# Side-chain changes in a nanobody against an SCP-2 protein

The target is an SCP-2 sterol transfer family protein from Desulfoluna: MNFFKRRLIEHRVKGAVGLINSRAMDLFLETLLSLMRFAFILDRDFRRNIEGFQGRYAFTSRDGRIAASALFDGSRMKVKNRAVDEADVTIVFKDGKALRRFLFSENPDIIKAILDNEISYTGNLNYLAKFAYMAKHLQLNFAS

The starting nanobody (VHH) is: EVQLVESGGGLVQAGGSLRLSCVASGINSSLKKMAWYRQPPGNERDWVATIYGREIYYADSVKGRFTVSRDNAKNTLYLQMNSLEPEDTATYYCWDVKNDIWGQGTLVTVSS

Predicted complex (target, then binder):
């Protein structure tokens, strides 16, 4: 693997996020969820992992500036730019900075983020484990 | 279709109290996820507090001095502001986070 090339890409991403305010972090999250949806279309093995799965994920922040949803209906994933009311799990980031720290961590760990008071949640914890698996898969594809 | 009207602002001496009201109206109006923001003169809007279902979150700068409550029968969100400081001078807005609707704001001026 080319460490110099990977370091250049990471530097570019961090520089762009360093100029982004909380509104831009909300749009960035929606974009990442949309890219996850696109990866589901292209990755047959990953798509089979969500076959039959139904789950409603809402993402928000304590200040209300982050709002997104990922909705799984058994065959496809939908992304919305708002936090749906009847989610199976709602993930609440402390603020846009907490979202940034989580997304750009080399090893995102939602349990550690909860213990560090960077993230809180309401709803069914089992849905968090499923989402963490899906997010980790996206990072492995992005990093390769 | 959702509309928010803030009221209760005014001039108050440091150490005083005010209660702001935010009346919500219109189809699909709800007090399930609402926030208070404020915009000091010449500055950006700052988050004050959020009510989300049963959870209430406060900015550190107002914690212990400000209290959010709601009256579902009157479809009204309240912000009780105690121990006011000149730094609390701002236009206060309520925000229906679900519908992305802001009120027009109510001015609070805290004099020393």
């Amino acid at each position: 693997m080319n460490f110099f090339k990977r370091r250049l890409i990471e530097h570019r991403v961090k520089g762009a996020v360093g100029l982004i305010n909380s509104r831009a972090m909300d749009l960035f999250l929606e974009t990442l969820l949309s890219l996850m949806r696109f990866a589901f279309i292209l990755d047959r093995d990953f798509r089979r992992n969500i076959e039959g799965f139904q789950g409603r994920y809402a993402f928000t922040s304590r200040d209300g500036r982050i709002a997104a949803s990922a909705l799984f209906d058994g065959s496809r994933m939908k992304v919305k730019n708002r936090a749906v009311d009847e989610a199976d799990v709602t993930i609440v980031f402390k603020d846009g900075k907490a979202l940034r720290r989580f997304l750009f961590s080399e090893n995102p760990d939602i349990i550690k983020a909860i213990l560090d008071n960077e993230i809180s949640y309401t709803g069914n914890l089992n849905y968090l484990a499923k989402f963490a698996y899906m997010a980790k898969h996206l990072q492995l594809n992005f990093a390769s | 279709e959702v509309q928010l009207v803030e009221s209760g602002g005014g001039l108050v001496q440091a150490g005083g109290s005010l209660r702001l009201s935010c009346v919500a109206s219109g189809i699909n109006s709800s007090l399930k996820k609402m926030a208070w923001y404020r915009q000091p003169p010449g500055n950006e809007r700052d988050w004050v507090a959020t009510i989300y279902g049963r959870e209430i979150y406060y900015a550190d700068s107002v914690k212990g001095r400000f209290t959010v409550s709601r009256d579902n029968a009157k479809n009204t969100l309240y912000l009780q502001m105690n121990s006011l400081e000149p730094e609390d001078t701002a236009t206060y807005y309520c925000w229906d986070v679900k519908n992305d609707i802001w009120g027009q704001g109510t001015l609070v001026t805290v004099s020393s």

The site centres on two target loops, Arg62 to Arg65 and Arg82 to Glu86, beside strands carrying Thr60, Thr90, Val92 and Ser120. Numbering runs sequentially along each chain, without an antibody scheme. All structures and outcomes here are computed predictions, and no binding has been measured.

## Y57D

The binder's Tyr57, in CDR2, rests against target Arg62. With aspartate there, predicted affinity falls sharply, and no reliable binding pose emerges. An acid beside arginine looks attractive, but it probably cannot replace the ring's broad packing surface. The starting design stays.

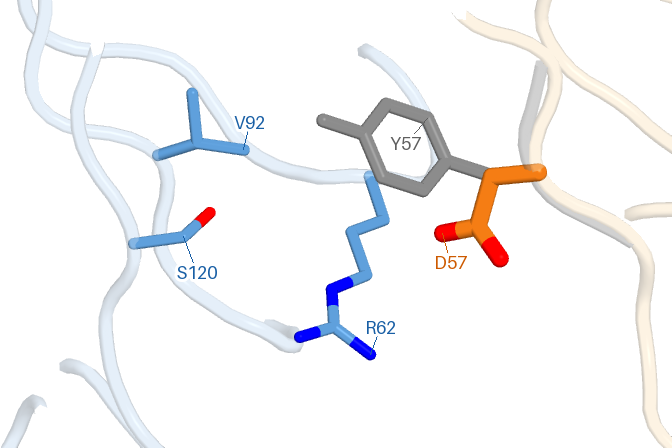
Y57D overlaid on the earlier pose, with the old side chain gray, the new one orange, and target Arg62, Val92 and Ser120 blue. In every panel, a dashed line is a polar contact in that particular model; some don't hold up in repeat predictions, and the text doesn't count them.

## T50S + V97I + K98S

In CDR2, Thr50 hydrogen-bonds to the backbone of target Arg62. In CDR3, Val97 touches target Gly64 and Lys98 forms a salt bridge with target Asp85. Predicted affinity rises, making this the best design so far.

The pose shifts. Ser50 keeps the backbone bond, Ile97 grazes Gly64, and Ser98 hydrogen-bonds to the target's Asp85 and Ala83 backbone. Binder Ser30 also reaches Asp85, and binder Lys33 gains contacts with target Ala83 and Val84, while binder Tyr52 leaves target Thr90. A closer fit to the Asp85 loop may explain the gain, though no single change can take credit.

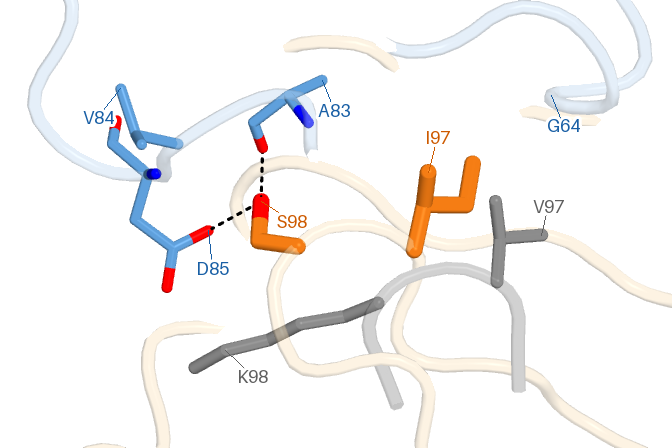
K98S and V97I with target Gly64, Ala83, Val84 and Asp85.

## K33R + S50N + Y57H

Lys33, in CDR1, hydrogen-bonds to the target's Thr90 and the backbone of Val84 and Asp85. Binder Ser50 holds the backbone of target Arg62, while Tyr57 contacts target Arg62, Val92 and Ser120. This variant brings a large fall in predicted affinity and cannot be placed with confidence. Larger residues at 33 and 50 may disrupt closely spaced hydrogen bonds, but the smaller ring at 57 could also matter.

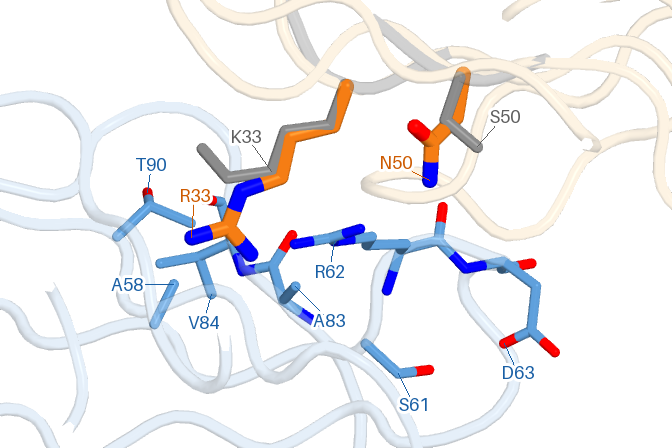
K33R and S50N overlaid on the earlier pose, near target Arg62, Ala83, Val84 and Thr90.

## R54S + I97H + S98I

Arg54, in CDR2, only brushes target Thr122, as Ile97 does Gly64. Ser98 bonds to target Ala83 and Asp85. Predicted affinity falls steeply, leaving no dependable pose. Isoleucine cannot make serine's side-chain hydrogen bonds, which is one plausible cause among the three changes.

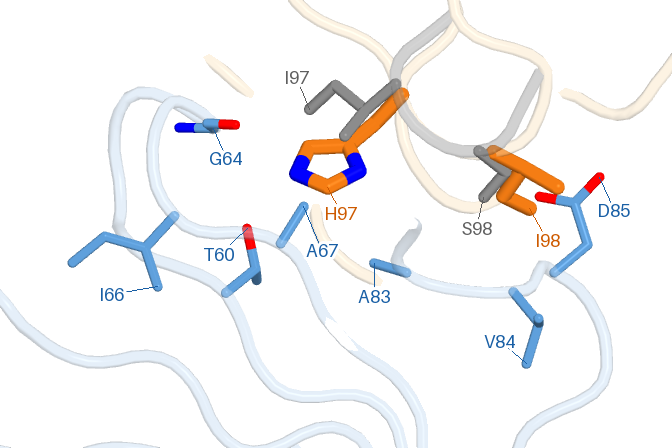
S98I and I97H overlaid on the earlier pose, near target Gly64, Ala83 and Asp85.

## K32P + Y58Q + S98Q

Lys32, in CDR1, lightly touches target Asp85, to which Ser98 hydrogen-bonds. Tyr58, in CDR2, has no consistent target contact. Predicted affinity falls far below that of the best design so far, and the pose is uncertain. Proline might distort the loop carrying binder Lys33, and glutamine may be too long to reproduce serine's bonds.

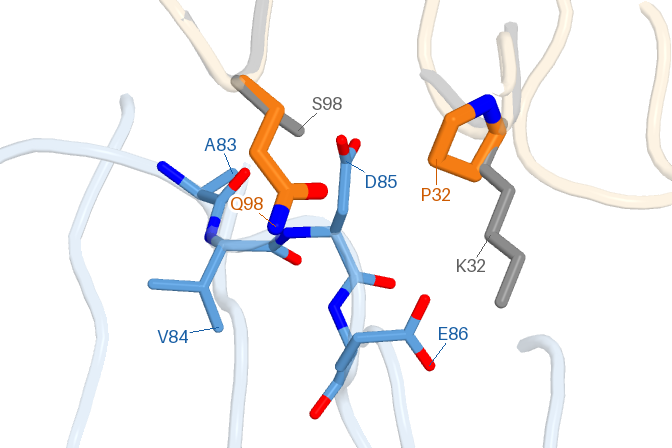
S98Q and K32P overlaid on the earlier pose, near target Ala83 to Glu86.

## Y52L

Tyr52, in CDR2, lies against target Thr60, Ser61, Arg62 and Val92, hydrogen-bonding to Thr60 and the backbone of Ser61 and Gly64. Leucine leaves predicted affinity about level, and the change is not kept.

Leu52 packs only against Arg62. Binder Lys33 rearranges and gains a salt bridge to target Asp85, while binder Ser30 loses its bond there. Either the rearrangement compensates, or tyrosine's hydrogen bonds contribute little overall.

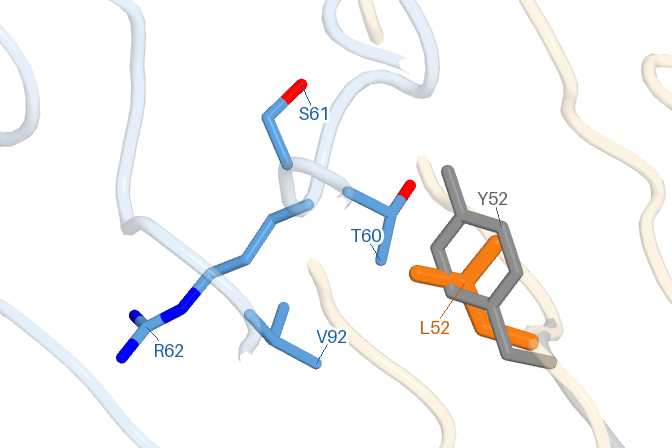
Y52L near target Thr60, Ser61, Arg62 and Val92, with the old binder overlaid on the new pose.

## Y52F

This change removes just the hydroxyl from the same Tyr52, which bonds to target Thr60 and the nearby backbone. Predicted affinity rises, and Phe52 is carried forward.

The ring retains its packing against target Thr60, Ser61, Arg62 and Val92, and the backbone of binder Arg45 gains a hydrogen bond to target Arg65. Burying a hydroxyl means stripping away its water, a cost that tyrosine's bonds may not have repaid.

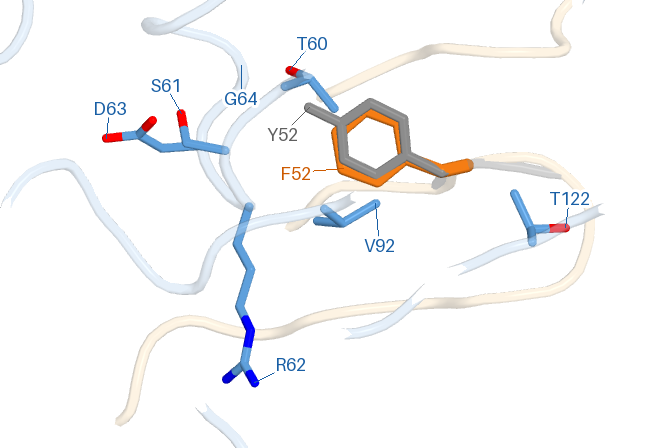
Y52F with target Thr60, Ser61, Arg62, Gly64 and Val92.

## Y57F

Binder Tyr57 covers target Arg62 and Val92 and hydrogen-bonds to Ser120. With phenylalanine, predicted affinity rises, giving a new best design so far.

Phe57 packs against all three residues, although the bond from binder Arg45 disappears. As at position 52, the ring seems to be the useful part, suiting valine and the flat face or aliphatic stem of arginine.

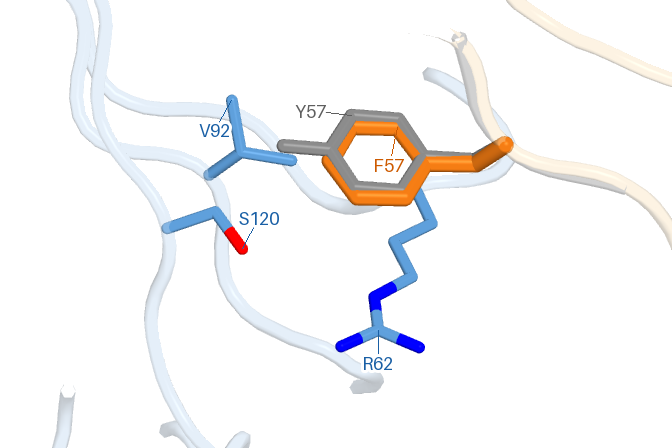
Y57F near target Arg62, Val92 and Ser120, with the old binder overlaid on the new pose.

## K33F + F52L + F57A

Binder Lys33 bonds to the target's Thr90 and Asp85 loop, while Phe52 and Phe57 both cover target Arg62 and Val92. The result is a steep fall in predicted affinity, with no trustworthy pose. Leucine at 52 was tolerated earlier, so suspicion leans toward losing the lysine's amine and the ring at 57.

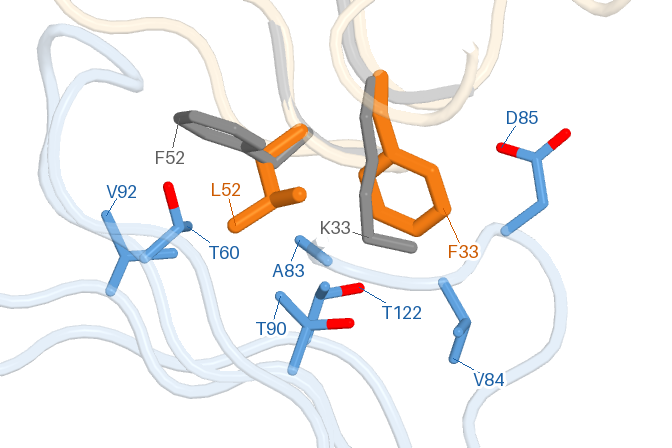
F52L and K33F overlaid on the earlier pose, near target Thr60, Asp85, Thr90 and Val92.

## S98Y

Binder Ser98 hydrogen-bonds to the target's Asp85 and Ala83 backbone. Predicted affinity falls heavily with this change alone. Tyr98 spreads across target Arg82 to Asp85 but makes neither bond, suggesting that a well-placed hydroxyl is worth more here than extra surface.

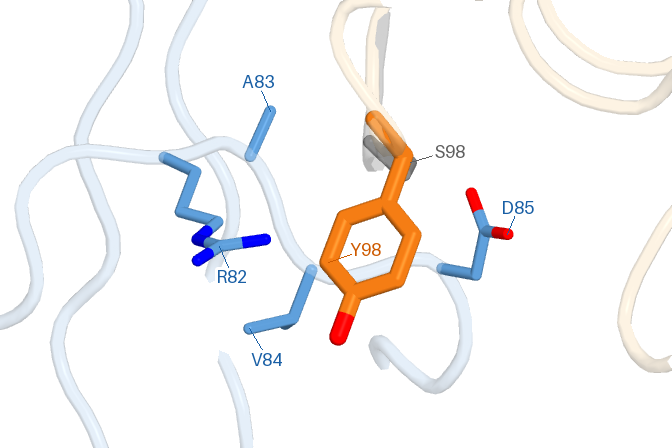
S98Y with target Arg82, Ala83, Val84 and Asp85.

## W95S

Trp95, in CDR3, sits against target Gly64. Predicted affinity falls, though less severely than with S98Y. Ser95 makes no lasting target contact. Glycine leaves the backbone exposed to a flat ring, and serine is probably too short to reach it.

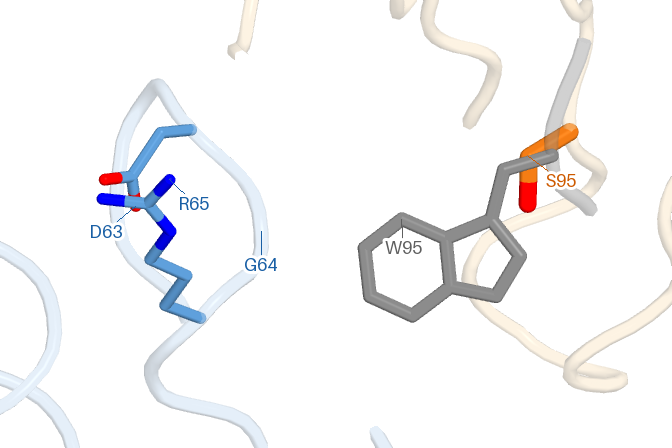
W95S with target Asp63, Gly64 and Arg65.

## K32Y

In the best design so far, binder Lys32 forms a salt bridge with target Glu86. Substituting tyrosine makes predicted affinity fall sharply. Tyr32 finds no stable partner, so the lost charge pairing is a likely cause.

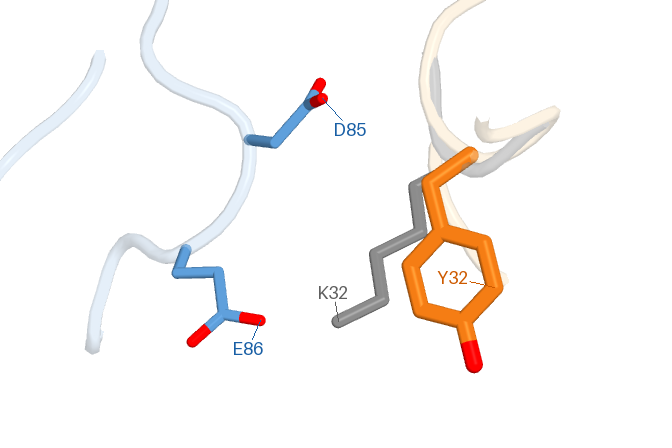
K32Y with target Asp85 and Glu86.

## F52T

Binder Phe52 nestles against target Thr60, Arg62 and Val92. Predicted affinity falls a long way, and no convincing pose is found. Threonine is smaller than tyrosine, phenylalanine or leucine and probably offers too little nonpolar surface.

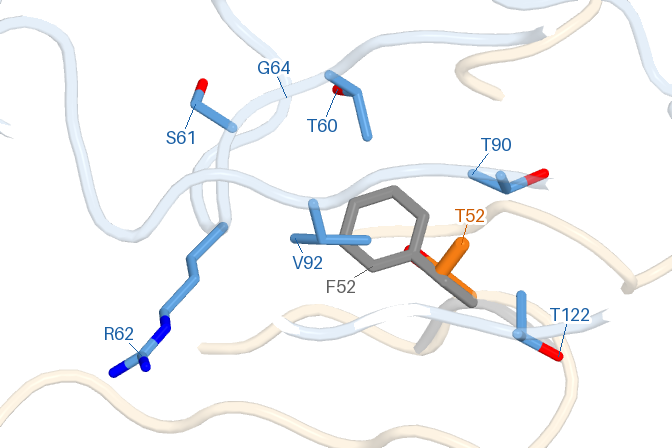
F52T overlaid on the earlier pose, near target Thr60, Arg62 and Val92.

## S30D + E55F + I97L

Ser30, in CDR1, hydrogen-bonds to target Asp85. Glu55, in CDR2, skims target Tyr121 and Thr122, and Ile97 rests on target Gly64. Here predicted affinity falls greatly, with the binder's placement unresolved. Asp30 may be repelled by the acidic target loop, but its effect cannot be separated from the others.

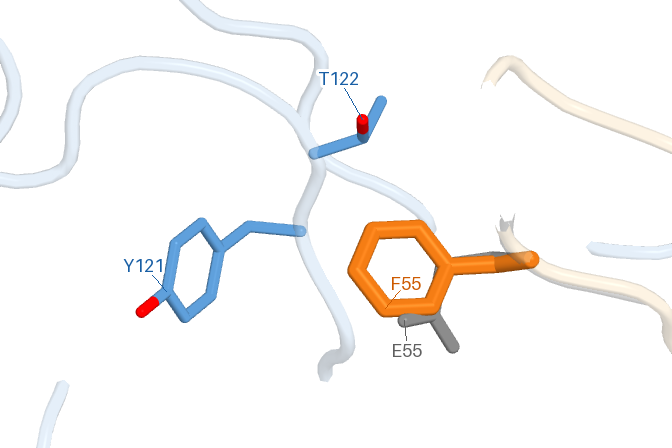
E55F overlaid on the earlier pose, near target Tyr121 and Thr122.

## S30Y + K32Q + I97T

Binder Ser30, Lys32 and Ile97 contact target Asp85, Glu86 and Gly64, respectively. Predicted affinity is essentially unchanged, and the variant is not kept.

All three new residues make only glancing contacts, but binder Asp100 gains a salt bridge with target Arg82. That may offset the losses, so the Lys32 salt bridge appears replaceable in some settings.

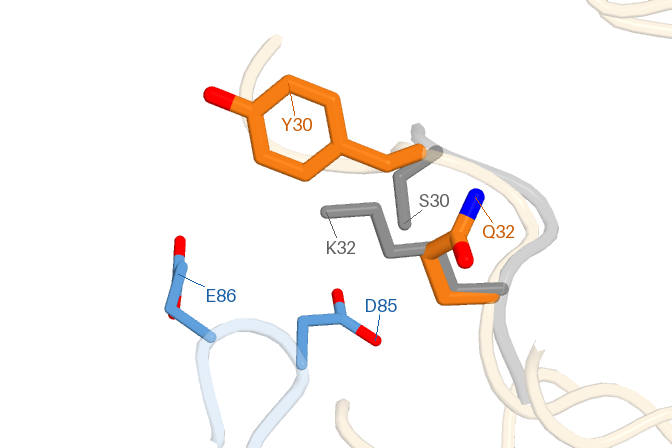
S30Y and K32Q with target Asp85 and Glu86.

## T50S + Y52F + Y57F + V97I + K98S

The best design overall is: EVQLVESGGGLVQAGGSLRLSCVASGINSSLKKMAWYRQPPGNERDWVASIFGREIFYADSVKGRFTVSRDNAKNTLYLQMNSLEPEDTATYYCWDISNDIWGQGTLVTVSS

Its predicted affinity is far above the starting design's, and the modelled interface carries moderate confidence.

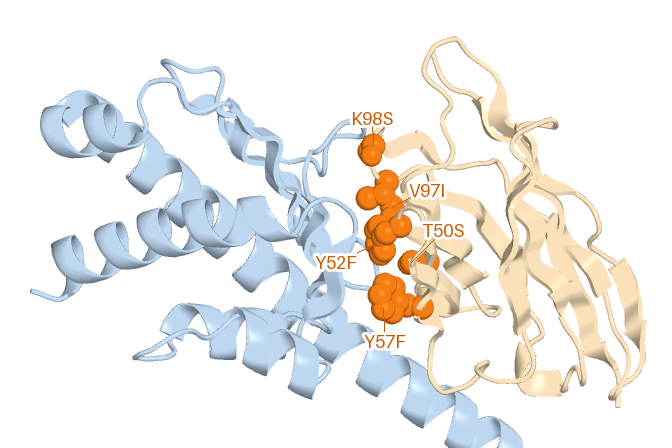
The final complex, with the target pale blue, the binder pale orange and the changed side chains as orange spheres.

## What this target wants from a binder

The predictions favor nonpolar aromatic rings at binder positions 52 and 57, covering target Arg62 and Val92. Along the target's Arg62 to Gly64 stretch, binder Trp95 supplies useful bulk and Ser50 bonds to the backbone. Framework Tyr37 and Trp47 also touch this stretch, though neither is tested.

Against the target's Ala83 to Glu86 stretch, the predictions favor well-placed hydrogen-bond donors and positive charge: serine at 98 and, less certainly, lysines at 32 and 33. Lys33 is only ever changed in combination.

They disfavor aspartate at 57, small polar residues at 52 or 95, and tyrosine at 32 or 98.